A glutamate on a loop of the target, a YtkA-like domain-containing protein, stood out at this site: all three of the starting nanobody's complementarity-determining regions (CDRs) met it. Every structure here was predicted, and every effect on binding was computed from the modelled interface rather than measured.

Target: MKKMWLAVATTAVLVAGCSSNSAEPEVPEIVEVEIQTPTEVPLAPLTLEARVTQAGKELEDAHVQFEFWQSGLRDEGYMLDGEYQGDGIYQVKVEPEQDGIYYMFAHTTASGMHVMPKQEIKIGEPTMDEVIPEGPNDNNDMR

Starting nanobody: EVQLVESGGGVVQPGGSLRLSCVASRITVSTHVMAWYRQTPGNQRDWLATILRSGSTRYADSVKGRFTVSRDNAKNTVYLQMNSLRPEDTALYYCRDQKDGYWGQGTLVTVSS

A model of the two together, with the target as the first chain:
Amino acid sequence: MKKMWLAVATTAVLVAGCSSNSAEPEVPEIVEVEIQTPTEVPLAPLTLEARVTQAGKELEDAHVQFEFWQSGLRDEGYMLDGEYQGDGIYQVKVEPEQDGIYYMFAHTTASGMHVMPKQEIKIGEPTMDEVIPEGPNDNNDMR
Amino acid sequence: EVQLVESGGGVVQPGGSLRLSCVASRITVSTHVMAWYRQTPGNQRDWLATILRSGSTRYADSVKGRFTVSRDNAKNTVYLQMNSLRPEDTALYYCRDQKDGYWGQGTLVTVSS
């Protein structure tokens, strides 16, 4: 019996050597991030919301940071961690203080991917000529 | 209550220069986002320039290269240096505390020969 258990260990080594999960890398499935925040809202506390999926499966272990800023003032904006709510939903509350055109990113890291959808949000009834235009870098990841 | 008081407006010939001042009270200009706007008759206020808390500046295309926003923190004052003035720069000029939404009363600039 002890003489044959080395053959069993060799079979276990074959399982390790036959762990061919590295032998044929498959195309990684994309991470999808859908912003679910409304695009037009009154001036009031606002919940920023995004749904994170991969291959139609809701992801609960994503890292979502919401960026939120008034048009032209991205450097004065907020970067807030999203809290998981179930069903792939991440949320954070913001409290805008002025009517305006605002932007958000849902900066999402999951499965080694970074995905950052952007949305414009009209808050209240801004006077459009008073809106500061977006800066040249306001579509970039870096602030 | 925040007060913003603009001054330095007047009549100048085309190609001339003016410096506008905005003296703030009950806020500290170095810790606030401050901006300049102007308004012509029959129009809403137009954004011209912003100075961020960091001191970084941004300008509307219509004034870039001609106007410079700056501040003097010891005097709690924001400036707009206006060079190479044109007749279309004729307007009422406003200082704004951008994040809180307060406006000054404005100072009139007239560019004419």
């Amino acid at each position: 019996m002890k003489k044959m258990w080395l053959a069993v260990a060799t079979t276990a080594v074959l399982v390790a050597g036959c762990s061919s999960n590295s032998a044929e890398p498959e195309v990684p499935e994309i991470v999808e991030v859908e912003i679910q925040t409304p695009t037009e809202v009154p001036l009031a506390p606002l919940t920023l919301e995004a749904r994170v999926t991969q291959a139609g499966k809701e992801l609960e272990d994503a890292h979502v940071q919401f960026e939120f800023w008034q048009s032209g003032l991205r450097d004065e904006g907020y970067m807030l961690d999203g809290e998981y709510q179930g069903d792939g939903i991440y949320q954070v509350k913001v409290e805008p203080e002025q009517d305006g055109i605002y932007y958000m990113f849902a900066h999402t890291t999951a499965s080694g991917m970074h995905v950052m959808p952007k949305q414009e949000i009209k808050i209240g009834e801004p006077t459009m000529d008073e809106v500061i235009p977006e800066g040249p870098n306001d579509n970039n990841d870096m602030r | 209550e925040v007060q913003l008081v603009e001054s330095g407006g007047g009549v100048v010939q085309p190609g001339g220069s003016l410096r506008l001042s905005c003296v703030a009270s009950r806020i500290t200009v170095s810790t606030h986002v401050m901006a300049w706007y102007r308004q012509t008759p029959g129009n809403q206020r137009d954004w011209l320039a912003t100075i961020l808390r960091s001191g970084s500046t941004r300008y509307a295309d219509s004034v870039k290269g001609r106007f410079t926003v700056s501040r003097d923190n010891a005097k709690n004052t924001v400036y707009l240096q206006m060079n190479s003035l044109r007749p279309e720069d004729t307007a009422l000029y406003y200082c704004r505390d951008q994040k809180d939404g307060y406006w000054g009363q404005g100072t009139l600039v007239t560019v004419s020969s």

Numbering ran sequentially along each chain, not by an antibody scheme. That glutamate, target E76, touched binder V33 in CDR1, R53 in CDR2 and K99 in CDR3. The binder's framework also took part, with Y37 and W103 against target E130, and W47 against target I132 and P133.

## Mutant 1: Q to N at position 98

This CDR3 mutation was predicted to diminish binding sharply. Binder Q98 had rested against target I132 and made a backbone hydrogen bond to the target's own Q98. Asparagine keeps the amide on a chain one carbon shorter, but the mutant could not be placed reliably, so the cause stayed unclear.

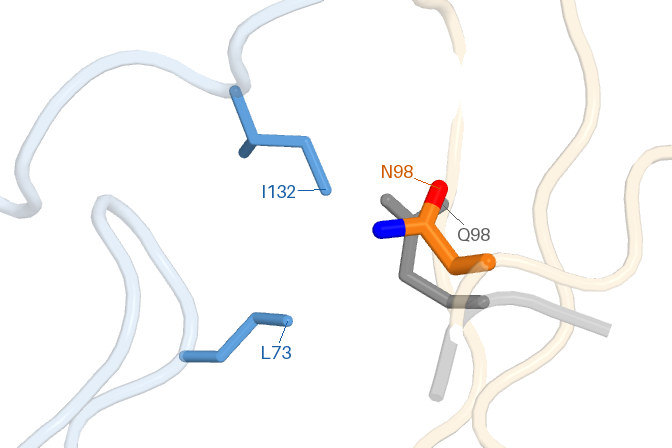
Q to N at position 98, with the old side chain gray, the new one orange, and target L73 and I132 blue. Each close-up shows one of several predicted models, with close polar atoms joined by dashes; some don't hold up in repeat predictions, and the text doesn't count them.

## Mutant 2: Q to R at position 98

Arginine at the same position also underperformed the starting design badly in silico. No dependable complex emerged. A long, charged side chain may have been hard to fit beside the nonpolar target I132.

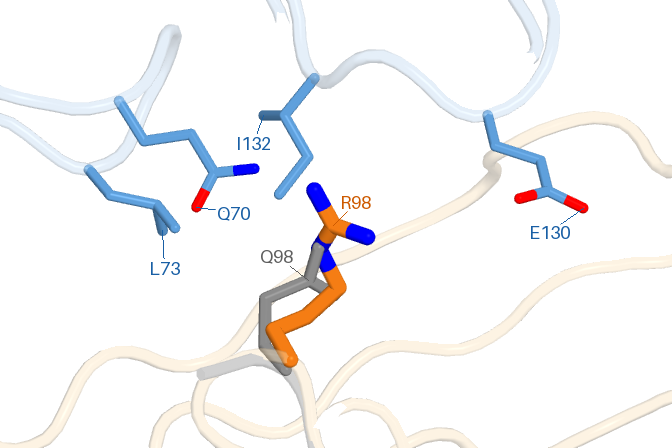
Q to R at position 98, with target Q70, L73, E130 and I132.

## Mutant 3: K to H at position 99

Histidine at the next CDR3 position was expected to hurt. It kept the backbone hydrogen bond to target Q98 but lost the lysine's bond to the backbone of target E76. Giving up that contact with nothing in return probably explained the setback.

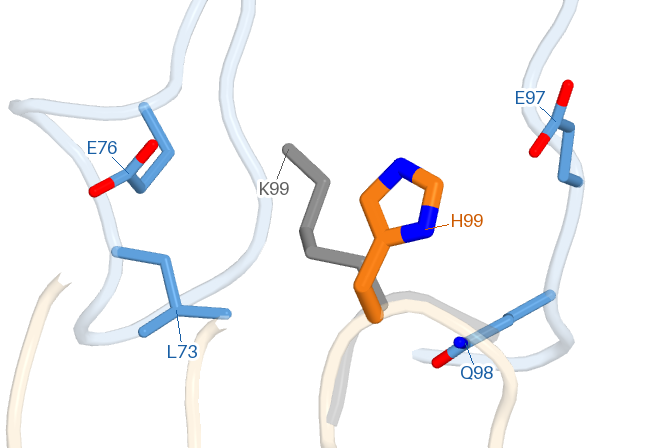
K to H at position 99, with target L73, E76, E97 and Q98.

## Mutant 4: R to Y at position 53

With tyrosine here in CDR2, the nanobody was far less likely to bind, by the model. Binder R53 had lain against target E76, forming a salt bridge and a backbone hydrogen bond. The mutant found no convincing position, perhaps because a bulky, rigid ring fitted poorly against the glutamate.

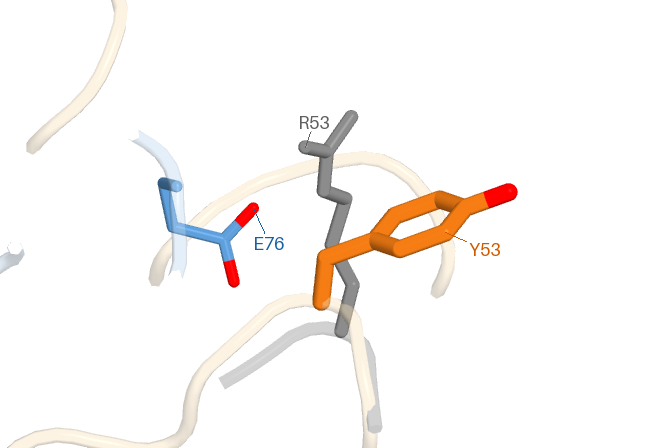
R to Y at position 53, beside target E76.

## Mutant 5: R to S at position 53

Serine left predicted binding about unchanged, and the starting design remained the best design so far. The salt bridge went, but the backbone bond to target E76 survived and serine added its own hydrogen bond there. Binder R45 also settled against target E130. These gains may have offset the missing charge.

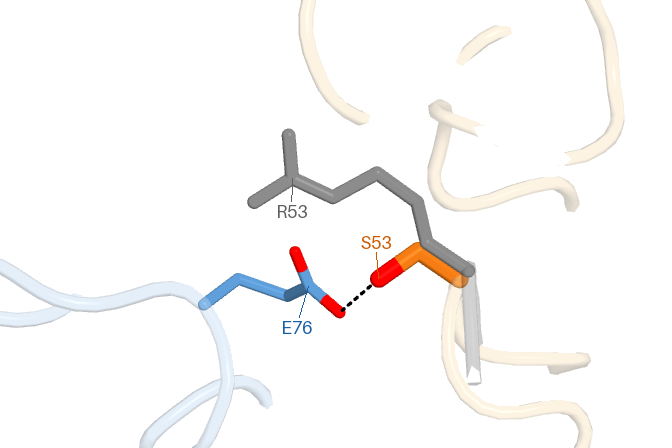
R to S at position 53, beside target E76.

## Mutant 6: R to K at position 58, R to S at position 96

Together, these mutations were predicted to diminish binding greatly. Binder R58 in CDR2 had hydrogen-bonded to the backbone of target G72, P133 and E134, while R96 in CDR3 only grazed target Q98 and E130. No trustworthy arrangement resulted, and this mutant alone could not apportion the blame.

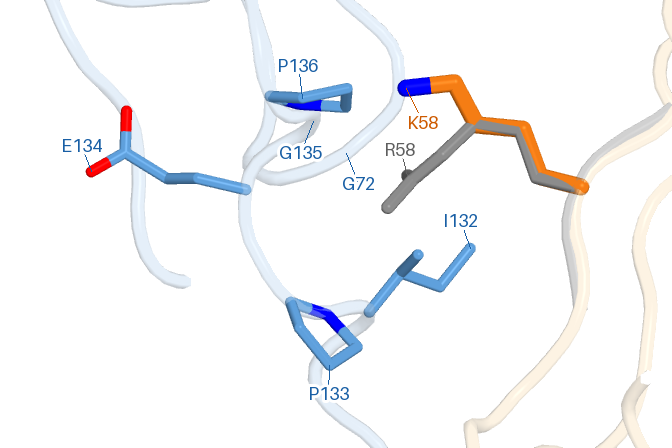
R to K at position 58, laid onto the earlier design's pose, with target G72 and I132 through P136.

## Mutant 7: R to N at position 58

Asparagine underperformed by a wide margin in silico, leaving the binding geometry uncertain. Binder R58 had bridged two target stretches far apart in sequence, one at G72 and one at P133 and E134. A short, neutral amide probably could not span them.

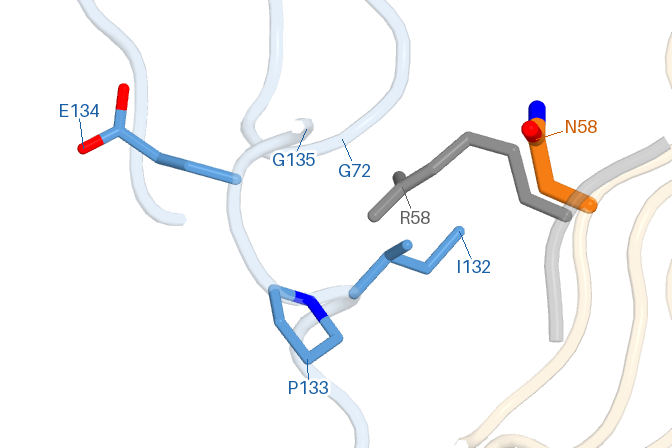
R to N at position 58, with target G72 and I132 through G135.

## Mutant 8: R to K at position 58

Lysine on its own was expected to hurt severely. Even with binder R96 intact, the complex could not be modelled with confidence. Since lysine kept the charge, the likely missing feature was arginine's flat guanidinium group, which can donate hydrogen bonds to several backbone carbonyls at once.

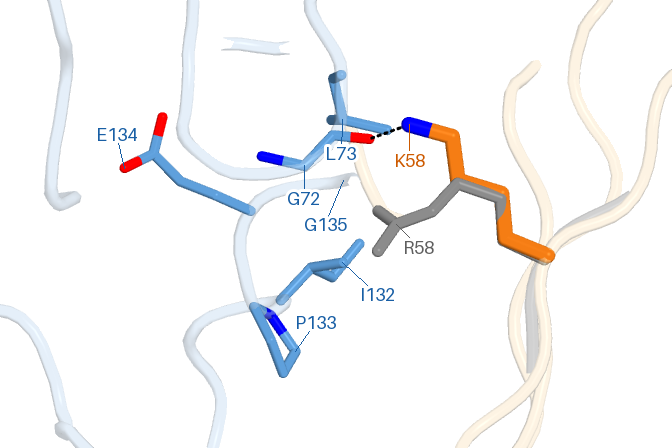
R to K at position 58, with target G72, L73 and I132 through G135.

## Mutant 9: L to I at position 52, G to N at position 101

This pair was predicted to boost binding greatly, and both mutations were carried forward in the best design so far. In CDR2, L52 had leaned on target D75, whereas I52 reached both D75 and E76. In CDR3, position 101 only brushed target Q98, before and after.

Isoleucine branches closer to the backbone and may have fitted the target loop more snugly, while replacing glycine may have stiffened CDR3. Neither mutation was tried alone, so neither could take the credit.

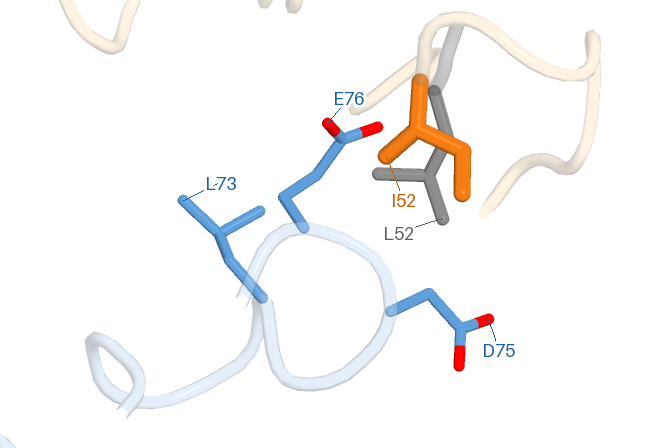
L to I at position 52, with target L73, D75 and E76.

## Mutant 10: T to S at position 50, R to H at position 53

By the model, this double CDR2 mutant was much less likely to bind than mutant 9. Binder T50 had made only glancing contact with target L73 and I132, while R53 had gripped target E76. No reliable placement emerged. Histidine's ring may have fitted poorly, as suspected for tyrosine, but the two mutations were not separated.

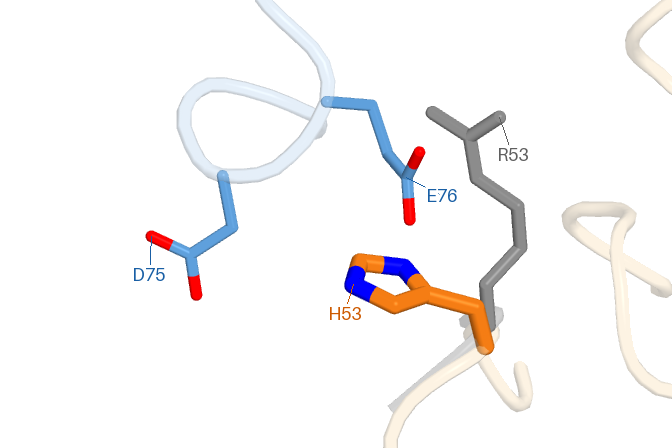
R to H at position 53, laid onto the earlier design's pose, with target D75 and E76.

## Mutant 11: R to N at position 53

Asparagine underperformed the best design so far in silico. It scarcely reached target E76, losing arginine's salt bridge and backbone bond, and binder K99 lost its bond to that residue too. Unlike serine earlier, it offered no substitute, which suggested that holding E76 mattered more than simply being polar.

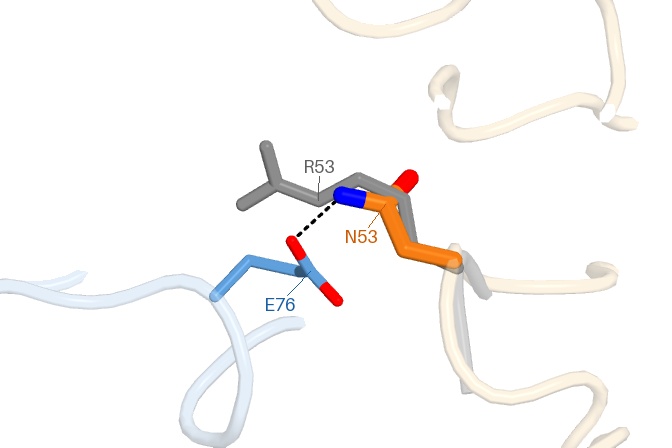
R to N at position 53, beside target E76.

## Mutant 12: K to M at position 99, N to D at position 101

These CDR3 mutations were expected to hurt a great deal, and they gave no credible complex. Methionine lacked the amine with which binder K99 had bonded to the backbone of target E76, and aspartate put a negative charge near target Q98. Both made the binder more negative against an acidic site, a plausible but unproven cause.

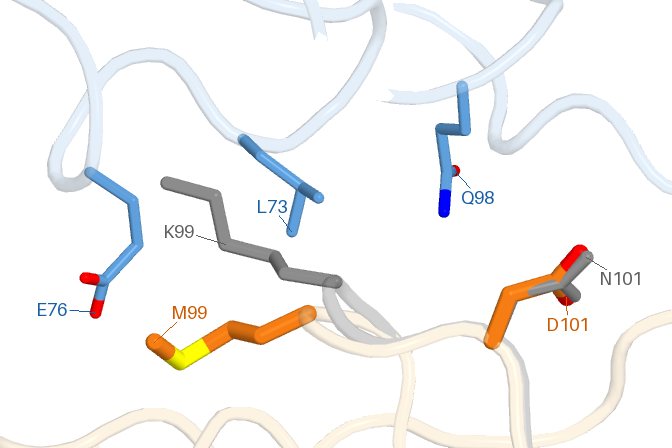
K to M at position 99 and N to D at position 101, laid onto the earlier design's pose, with target L73, E76 and Q98.

## Mutant 13: R to G at position 58

Removing this side chain was predicted to diminish binding steeply. In the best design so far, binder R58 bonded to the backbone of target G72 and P133. Glycine had nothing to span them with, which may be why no settled pose appeared.

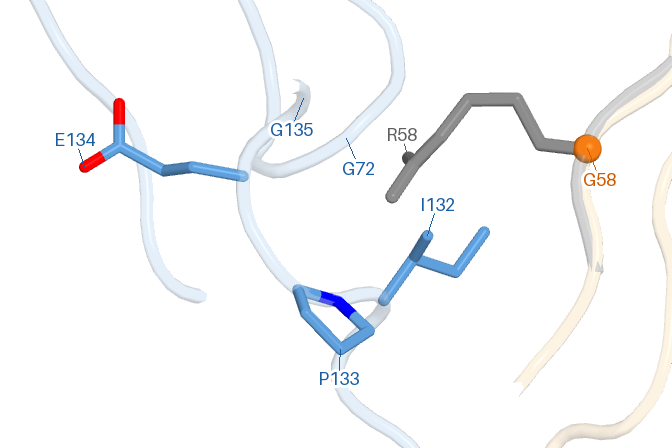
R to G at position 58, laid onto the earlier design's pose, with target G72 and I132 through G135.

## Mutant 14: I to R at position 52

Arginine made the nanobody less likely to bind, by the model. It stayed against target D75 and gained a salt bridge there, but lost isoleucine's contact with target E76. Binder R53 also lost its backbone bond to E76. The new charge pair apparently did not repay the looser hold on that glutamate.

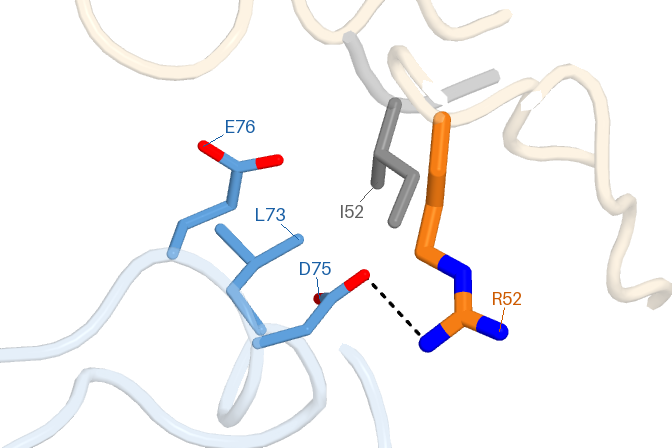
I to R at position 52, with target L73, D75 and E76.

## Mutant 15: R to K at position 58

Lysine, now on the mutant 9 background, again underperformed heavily in silico. This time its contacts could be read: it kept the bond to the backbone of target G72 but lost the one to P133. That supported the idea that arginine tied the two target stretches together.

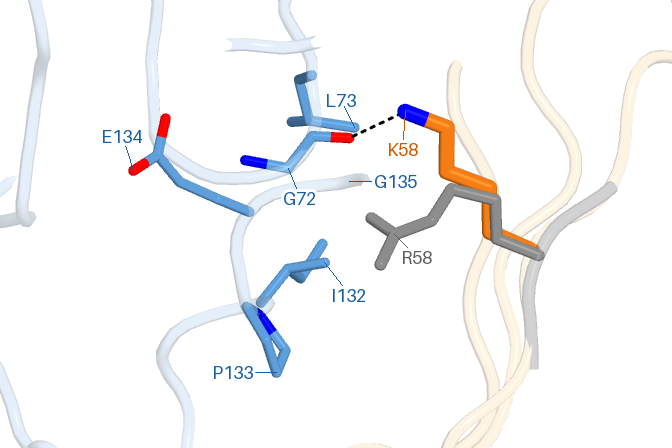
R to K at position 58, with target G72, L73 and I132 through G135.

## Mutant 16: K to F at position 99

Phenylalanine was expected to help, and it joined the best design so far. The hydrogen bonds to target E76 and Q98 gave way to packing against target Q70, L73 and E76, while binder Q98 shifted from target I132 to L73. The broad nonpolar ring probably made up for the lost bonds by covering surface that histidine had not.

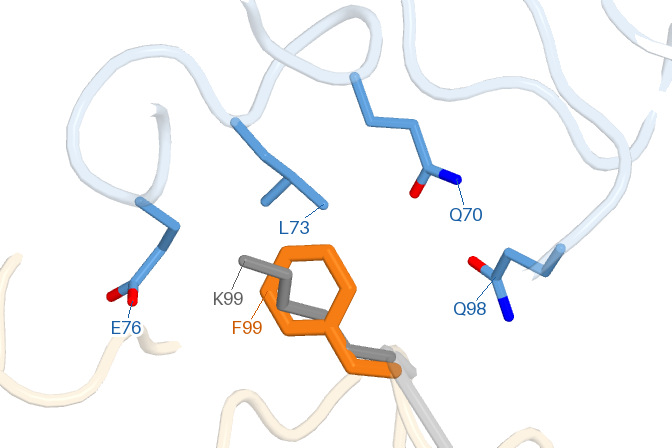
K to F at position 99, with target Q70, L73, E76 and Q98.

## Mutant 17: Q to I at position 98

This mutant outperformed mutant 16 in silico, and its mutation was kept. Binder I98 retained the backbone bond to target Q98 but lost glutamine's packing against target L73, so local contacts did not explain the gain.

The benefit may have arisen in the framework. Binder R45 gained packing, a backbone bond and a salt bridge with target D129, and binder D46 no longer sat near that like charge, although binder Q44 lost touch with target T127.

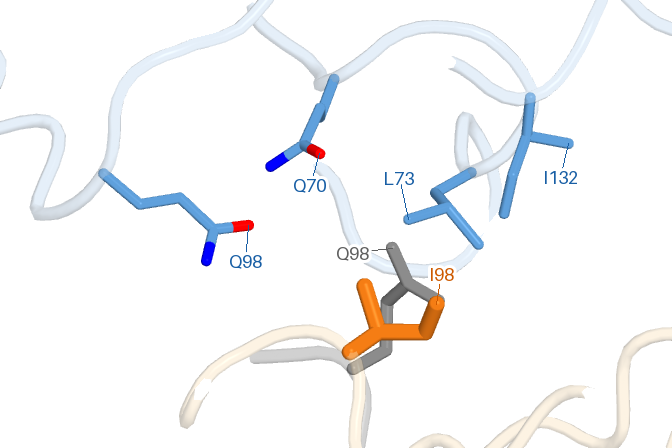
Q to I at position 98, with target Q70, L73, Q98 and I132.

## The final design

Mutant 17 was the best overall and, by the model, far more likely to bind than the start. It carried L to I at position 52, Q to I at position 98, K to F at position 99 and G to N at position 101.

Final nanobody: EVQLVESGGGVVQPGGSLRLSCVASRITVSTHVMAWYRQTPGNQRDWLATIIRSGSTRYADSVKGRFTVSRDNAKNTVYLQMNSLRPEDTALYYCRDIFDNYWGQGTLVTVSS

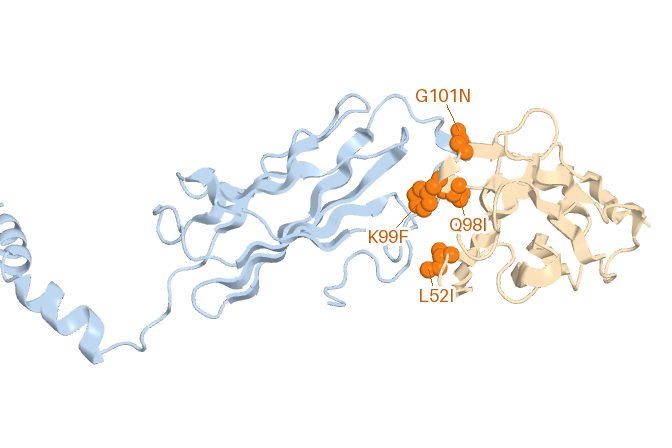
The whole final complex, with the target pale blue, the binder pale orange and the side chains that differ from the start as orange spheres.

## What this target wanted

The predictions favored arginine at binder position 58, bonded to the backbone of target G72, P133 and E134. Around target E76 they favored nonpolar packing from I52 and F99, plus a hydrogen-bonding partner at position 53, where arginine served and serine matched it in the starting design. Isoleucine was preferred at position 98 alongside F99, while the contribution of N101 remained unresolved.

In the final model, binder R45 formed salt bridges with target D129 and E130, and R96 with E130. The binder aromatics Y37 and W103 covered target E130, and W47 covered I132 and P133. None of these binder positions was tested alone.

The predictions argued against replacing R58, even with lysine, and against tyrosine or asparagine at 53, asparagine or arginine at 98, and histidine at 99. Acidic as the site was, they also favored isoleucine's fit over arginine's added charge at position 52.